# Substitutions in a minibinder against a Bacteroidota DUF2141 protein

The starting design was a 67-residue, three-helix minibinder that laid its second helix across a DUF2141 domain-containing protein from Bacteroidota. All structures and binding outcomes described here were computed, not measured.

Target sequence: MQTVVLSGLGKKQGTLYIAWYNTEVNFKKQSTPVFTRSLAVDEQEQVSVVFENIPAGRYAIAVLLDQDGNKKMSTNLLGIPREKYGFSNNVYPAFRAANWKEASFELKNTDGEIRIRMK

Starting binder: SNARDVALLQRYFAENPDAARRYQRADMRYERRFLQSMGVEFPEEDENDEEDDAIYAELEAYLKAAQ

Here is the predicted structure of the unmutated complex.
Amino acid sequence: MQTVVLSGLGKKQGTLYIAWYNTEVNFKKQSTPVFTRSLAVDEQEQVSVVFENIPAGRYAIAVLLDQDGNKKMSTNLLGIPREKYGFSNNVYPAFRAANWKEASFELKNTDGEIRIRMK
Amino acid sequence: SNARDVALLQRYFAENPDAARRYQRADMRYERRFLQSMGVEFPEEDENDEEDDAIYAELEAYLKAAQ
């Protein structure tokens, strides 16, 4: 049992998307995630999502909060509205998504907690 | 630090509008790809991994040179 704890939601309302990847190519391309979850969030700073039966192996996690409405509070480097996002290992390069070397982690056959801070 | 890197890149974009445009497209493609993989539908748009890789490499080189 793996618990993914997502913080930094900023009390926004929207849909939280969580994707696990088990290869570098798919993580880079954001294609073919091996496990996924989506859930509605409303005025929360933190949520916990349980994933059961995750095999041991190497993974990276990407998370995105797709906010409801047109009042976006997050922006990219150009000041253009952008949804909040997060990666395993809490890596936030200034101008790009985390890569596999930065975000990937080894998962063992034990229950665990993975904390990701949204940005 | 990340704050220093952000400030340097914003200056670079102000001086290099073509780089700013290329960065914006790469950032939008990333978000779109993620949402598409989760089942959200989008109008069909071009993918250009080579273009996206190139702008990210350009920005990393700029940050290194500004050390």

From helix 2, binder F34 rested on the strand surface formed by target Y17, A19, A62, V63 and L64, with binder L35 and M38 alongside. Helix 1 leaned on the target loop bearing L77 and L78. Helix 3 gathered Y56, L59, E60 and L63 around target F95, while binder D49 and D53 paired with target K29 and K28, respectively.

Each variant was made from, and compared with, the best design at that point, called the parent sequence. Substitutions always refer to the binder.

## L35→M + D53→K

The predicted interaction with the target was essentially unaffected by L35→M + D53→K, and the pair was not kept. In helix 2, methionine retained leucine's contacts with target Y17 and L64 and also reached target D66. In helix 3, lysine gave up the salt bridge to target K28. Either both changes mattered little or they offset each other.

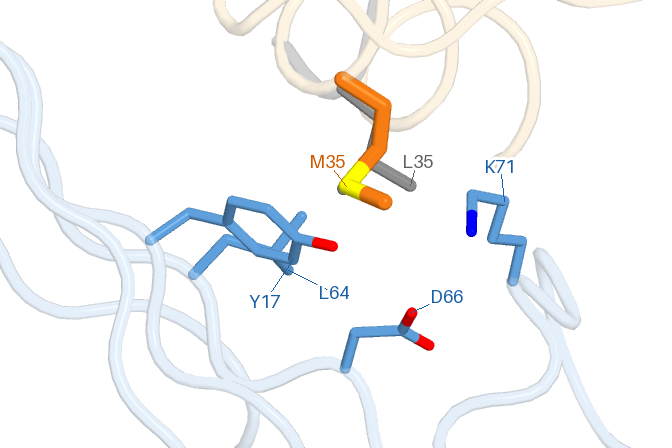
L35→M, with the old side chain in gray, the new one in orange, and target Y17, L64, D66 and K71 in blue. These views use one predicted model apiece and draw its polar contacts as dashes; some don't hold up in repeat predictions, and the text doesn't count them.

## N2→Y

The N2→Y variant was predicted to gain affinity and became the parent sequence. At the start of helix 1, asparagine had touched only target A94, whereas tyrosine lay against target Y92, P93, A94 and K119. The larger ring probably helped by covering loop surface beyond asparagine's reach. Binder V6, L9 and Q10 also let go of target L77, and binder L9 met target I80.

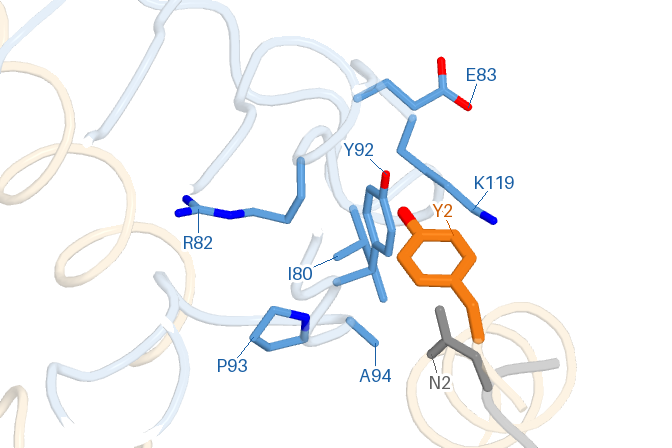
N2→Y near target Y92, P93, A94 and K119.

## D27→N

When the binder took on D27→N, its modelled engagement with the target was impaired, so aspartate stayed. This helix 2 residue had formed a salt bridge with target R82, but the neutral amide only grazed target M73, T75 and F95. In this parent sequence, a charge pair was apparently lost with nothing firm to replace it.

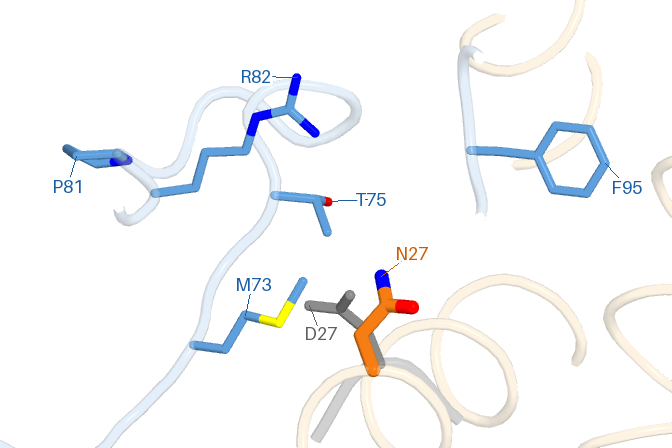
D27→N among target M73, T75, R82 and F95.

## D5→R

With D5→R in place, the binder was predicted to underperform the parent sequence, which was retained. Both side chains at this helix 1 position only brushed target A94, so the local contacts do not explain the result. Elsewhere, helix 1 returned to target L77 and binder Y23 lost its hydrogen bond to the backbone of target F95.

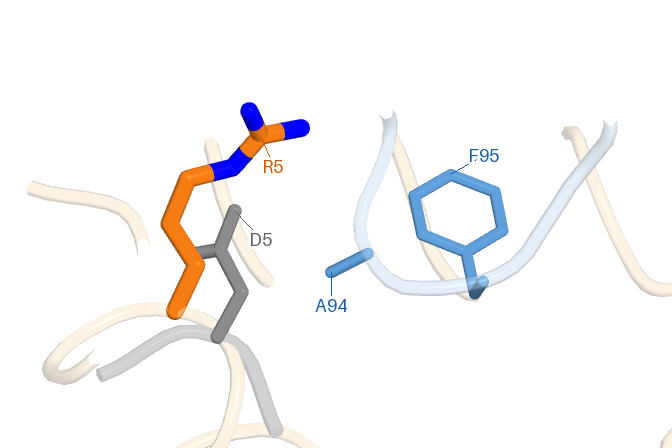
D5→R beside target A94 and F95.

## E60→Y

Our calculations indicated that E60→Y strongly disfavored complex formation, and it was dropped. The helix 3 glutamate had both lain against target F95 and formed a salt bridge with target R96. Tyrosine lost the bridge and hardly reached target F95. Glutamate probably suited the site because it offered a short nonpolar stem to the ring and a negative tip to the arginine.

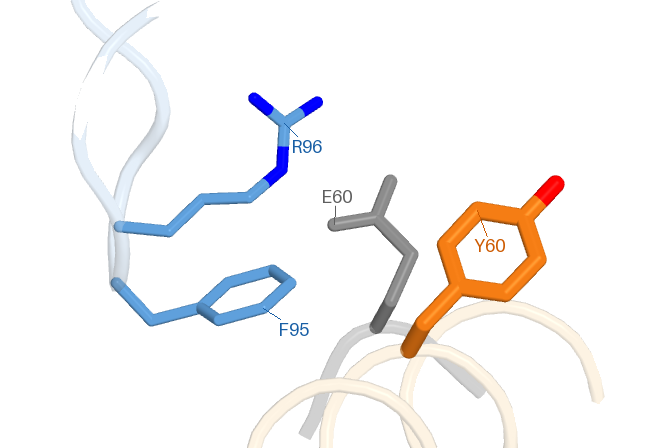
E60→Y beside target F95 and R96.

## Y30→H + E31→K

The substitution set Y30→H + E31→K stood far below the parent sequence in predicted binding and was discarded. In helix 2, Y30 had hydrogen-bonded to target Q30 and touched target Y85 and A97, while E31 had contacted target M73 and paired with target K84. The variant could not be placed reliably on the target, so its contacts were unknown and neither substitution could be singled out.

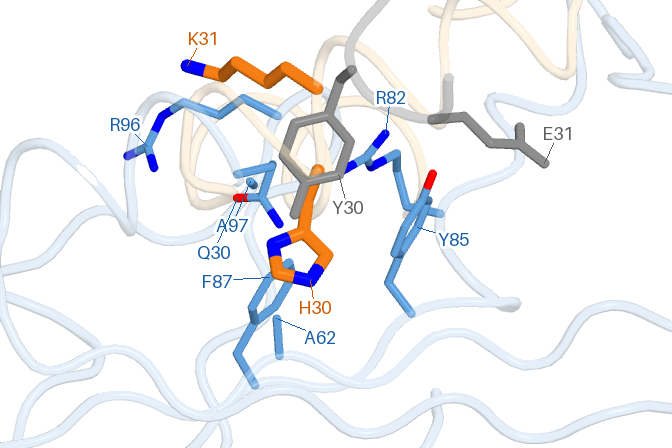
The Y30→H + E31→K variant laid onto the parent sequence's pose, with target Q30, R82, Y85, F87 and A97.

## L9→H

The modelled interaction between the target and the L9→H variant was about unchanged, and leucine stayed. Histidine in helix 1 kept the contact with target F95 but lost that with target I80. New contacts nearby may have compensated: binder Y2 hydrogen-bonded to target E83, and binder V6 met target P81 and F95.

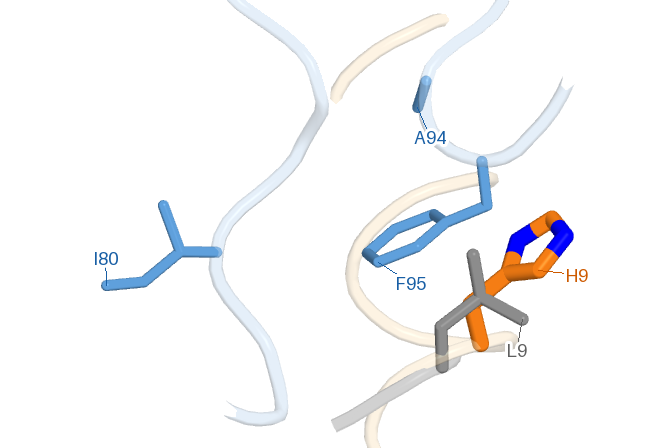
L9→H near target I80, A94 and F95.

## Y23→N + E31→R

The Y23→N + E31→R variant gained predicted affinity, and both helix 2 substitutions were carried forward with N2→Y. Asparagine kept tyrosine's hydrogen bond to the backbone of target F95, though not its packing against that residue. Arginine still touched target M73, but exchanged glutamate's salt bridge to target K84 for bridges to target D66 and E83.

Arginine's broad, positively charged end can span neighboring carboxylates, which makes it a plausible source of the gain. Neither substitution was tested alone, however, so the credit belongs to the pair.

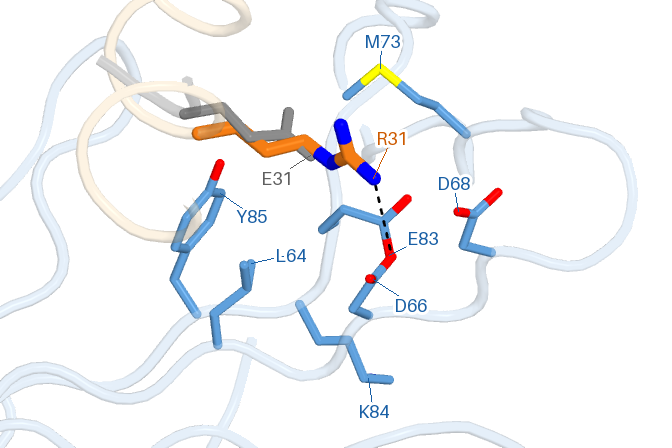
E31→R among target D66, M73, E83 and K84.

## L35→Q

Once the binder took on L35→Q, its predicted engagement weakened, and leucine was retained. Glutamine still lay against target Y17 and L64 and added a hydrogen bond to target D66. That bond probably did not repay the cost of partly burying an amide on a hydrophobic patch. The earlier tolerance of methionine here, albeit in a pair, fit this reading.

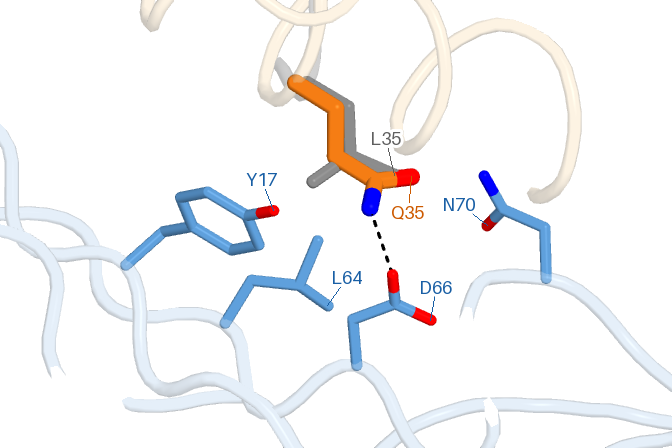
L35→Q near target Y17, L64, D66 and N70.

## F34→W + L59→S

With F34→W + L59→S in place, the binder fell far short of the parent sequence in the predictions, and neither was kept. Tryptophan stayed on the strand surface and hydrogen-bonded to target Q30, but lost phenylalanine's contact with target A19. In helix 3, serine lost leucine's hold on target F95.

The binder also shifted, and the salt bridges from binder D27 to target R82 and from binder R31 to target D66 broke. An oversized ring, lost hydrophobic packing or both could have been responsible.

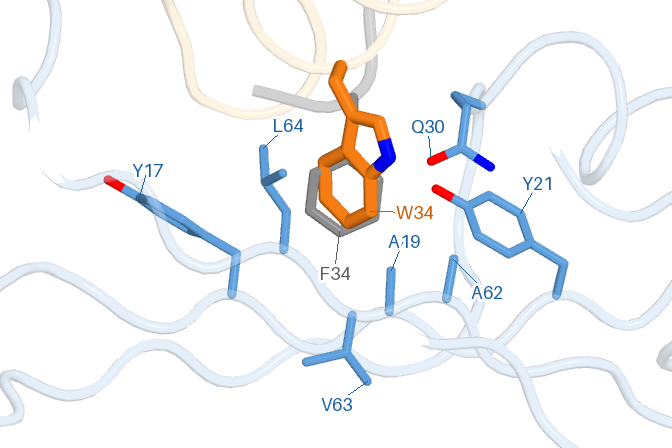
F34→W among target Y17, A19, Q30, A62, V63 and L64.

## Q10→V

Our calculations indicated that Q10→V was roughly neutral toward complex formation, so it was not adopted. Glutamine and valine both rested against target L78 from helix 1, suggesting that this contact did not need a polar group.

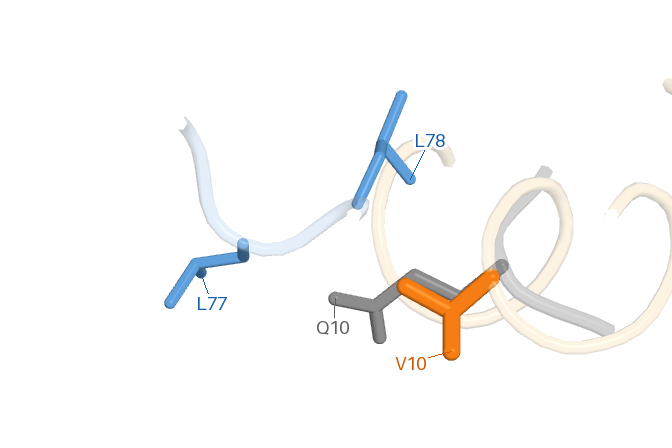
Q10→V beside target L77 and L78.

## D27→N in the parent sequence with N23 and R31

This time, D27→N stood above the parent sequence in predicted binding and was carried forward. Aspartate's salt bridge with target R82 gave way to hydrogen bonds from asparagine to the backbone of target G79 and F95. Nearby, binder N23 gained a hydrogen bond to the backbone of target L78, and binder Q24 met target G79.

Unlike a carboxylate, an amide can donate hydrogen bonds as well as accept them, which suits exposed loop backbone. The same substitution had been unfavorable before Y23→N + E31→R, so its value depended on that pair. Removing the bulky tyrosine one helical turn away may have let the target loops settle against both asparagines.

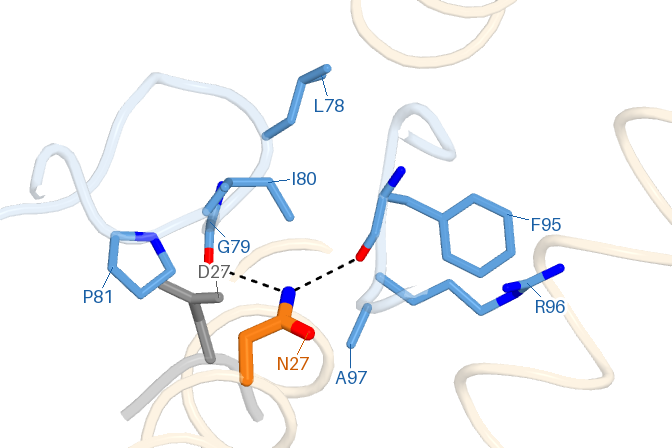
D27→N among target L78, G79, I80, P81 and F95.

## Y30→W

The computed interaction with the target was little affected by Y30→W, and tyrosine stayed. Tryptophan kept the packing against target Q30, F87 and A97 and extended it to target A62, but lacked the hydrogen bond to target Q30. The site appeared to have room for a larger ring without rewarding it.

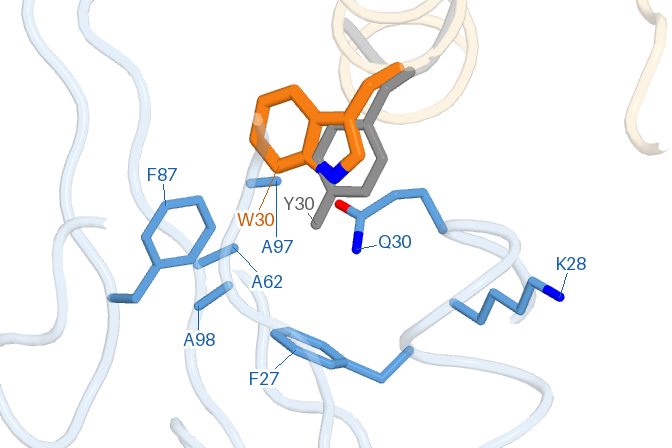
Y30→W near target Q30, A62, F87 and A97.

## A26→Y + E47→D

The A26→Y + E47→D variant was predicted to lose affinity and was set aside. Alanine in helix 2 had made no lasting target contact, whereas tyrosine lay against target R96 and hydrogen-bonded to the backbone of target A97. Binder loop position 47 had no stable contact with either side chain. Binder V6, F13 and N23 lost contacts with target L78, which may have outweighed the additions.

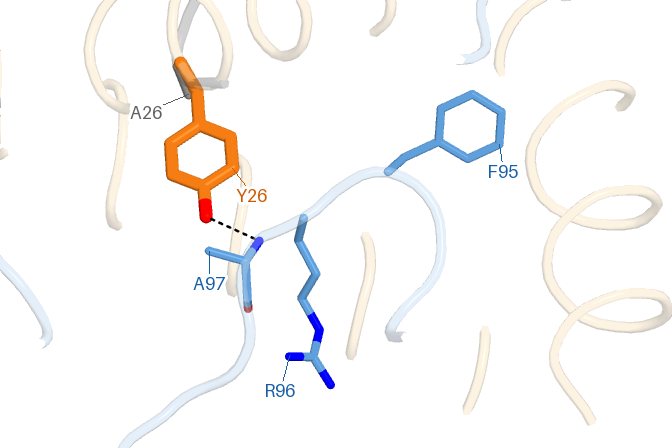
A26→Y from the paired variant, beside target F95, R96 and A97.

## A26→Y

When the binder took on A26→Y alone, its predicted engagement was also impaired, so E47→D was not needed for a loss, and alanine stayed. Tyrosine again met target R96. Binder Y56 gained a hydrogen bond to that arginine but left target F95, suggesting that the two tyrosines competed for room around this loop.

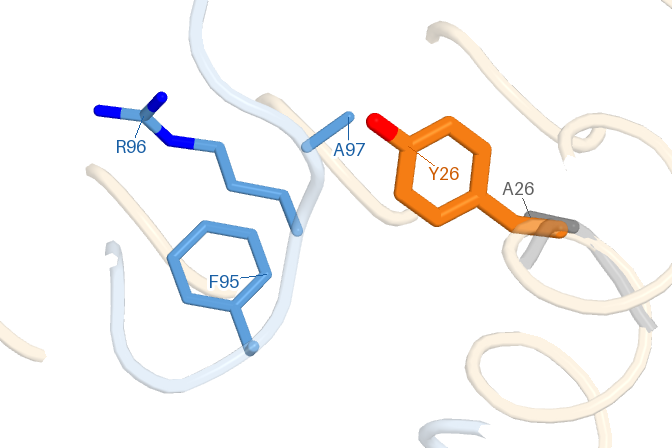
A26→Y beside target F95, R96 and A97.

## A26→Y + Y56→N

With A26→Y + Y56→N in place, the binder roughly matched the parent sequence in the predictions and did not replace it. Binder Y26 touched target R96 and hydrogen-bonded to the backbone of target A97. In helix 3, N56 kept the former tyrosine's contact with target F95 but not with target R96. Shrinking position 56 thus offset the cost of A26→Y, as though the loop could comfortably accommodate only one of these rings.

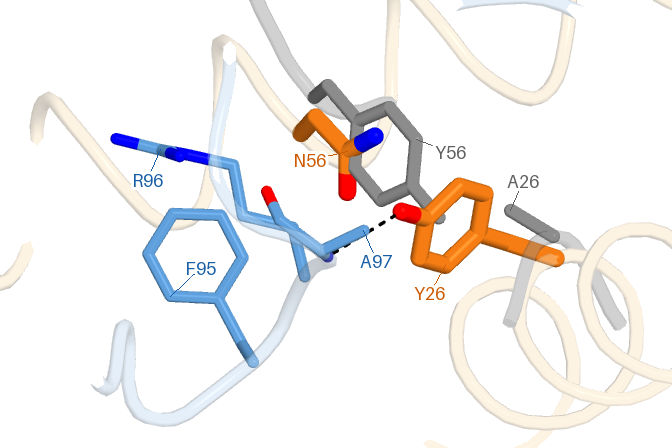
A26→Y + Y56→N around target F95, R96 and A97.

## Y30→I

Our calculations indicated that Y30→I made little difference to complex formation, and it was not kept. Isoleucine touched only target Q30, giving up tyrosine's hydrogen bond and its contacts with target F87 and A97. Binder F34 gained a backbone-to-backbone hydrogen bond with target Q30, perhaps in compensation. An aromatic ring did not appear essential here.

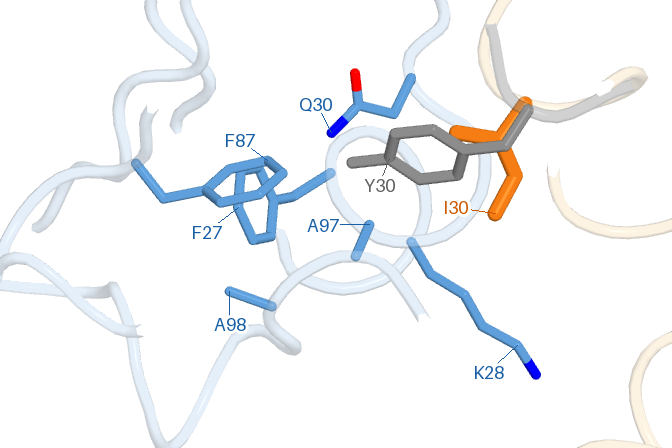
Y30→I near target Q30, F87 and A97.

## L63→T

The substitution L63→T stood below the parent sequence in predicted binding and was dropped. Leucine in helix 3 had pressed against target F95, which the shorter, more polar threonine scarcely reached. Poorer cover for that ring was a likely cause, although binder V6 and N23 also lost contacts with target L78.

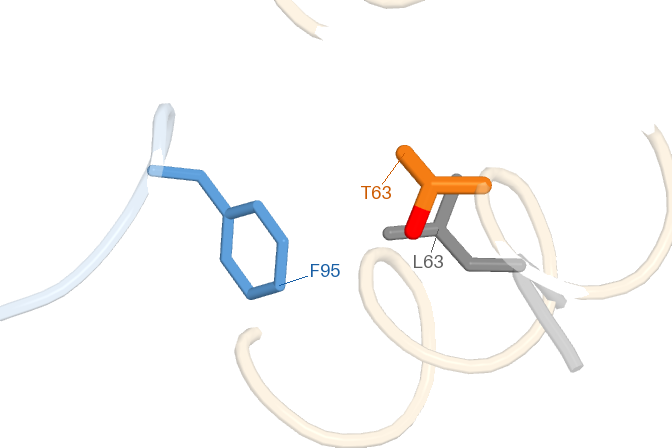
L63→T beside target F95.

## The resulting design: N2→Y + Y23→N + D27→N + E31→R

The best design overall carried these four substitutions. It was predicted to bind far better than the starting design, and its interface was modelled with confidence.

Final binder: SYARDVALLQRYFAENPDAARRNQRANMRYRRRFLQSMGVEFPEEDENDEEDDAIYAELEAYLKAAQ

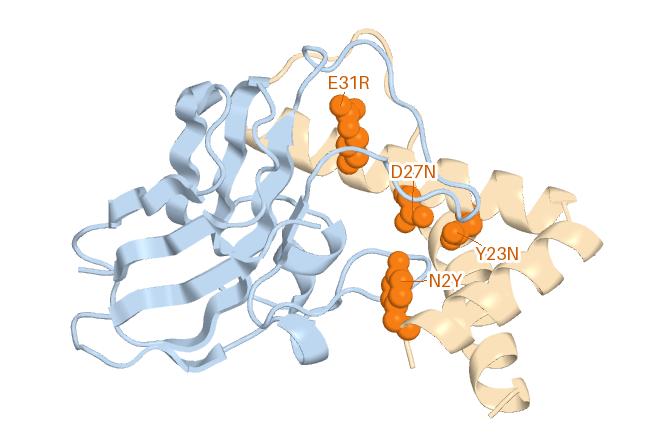
The final complex, with the target in pale blue, the binder in pale orange and the side chains that differ from the start as orange spheres.

## What the predictions favored for this target

The predictions favored hydrophobic cover at two sites. Binder F34, L35 and M38 covered the strand surface around target Y17 and L64, while binder L9, Y56, L59 and L63 surrounded target F95. At the edge of the interface, tyrosine at binder position 2 did better than asparagine against target A94 and K119.

The favored polar side chains had specific partners. Glutamate at binder position 60 paired with target R96, and arginine at 31 with target D66 and E83. Asparagines at binder positions 23 and 27 bonded to the backbone of target L78, G79 and F95. Binder N23 and R31 were tested only together, and N27 helped only in their presence, so the three are best kept as a set. Binder positions 9, 10 and 30 were more permissive.

The predictions argued against polar replacements for binder L35 or L63, tyrosine at 60, arginine at 5, and tyrosine at 26 while Y56 remained. They also strongly disfavored F34→W + L59→S and Y30→H + E31→K. Extra contacts alone were a poor guide, since several variants added a hydrogen bond and still lost predicted affinity.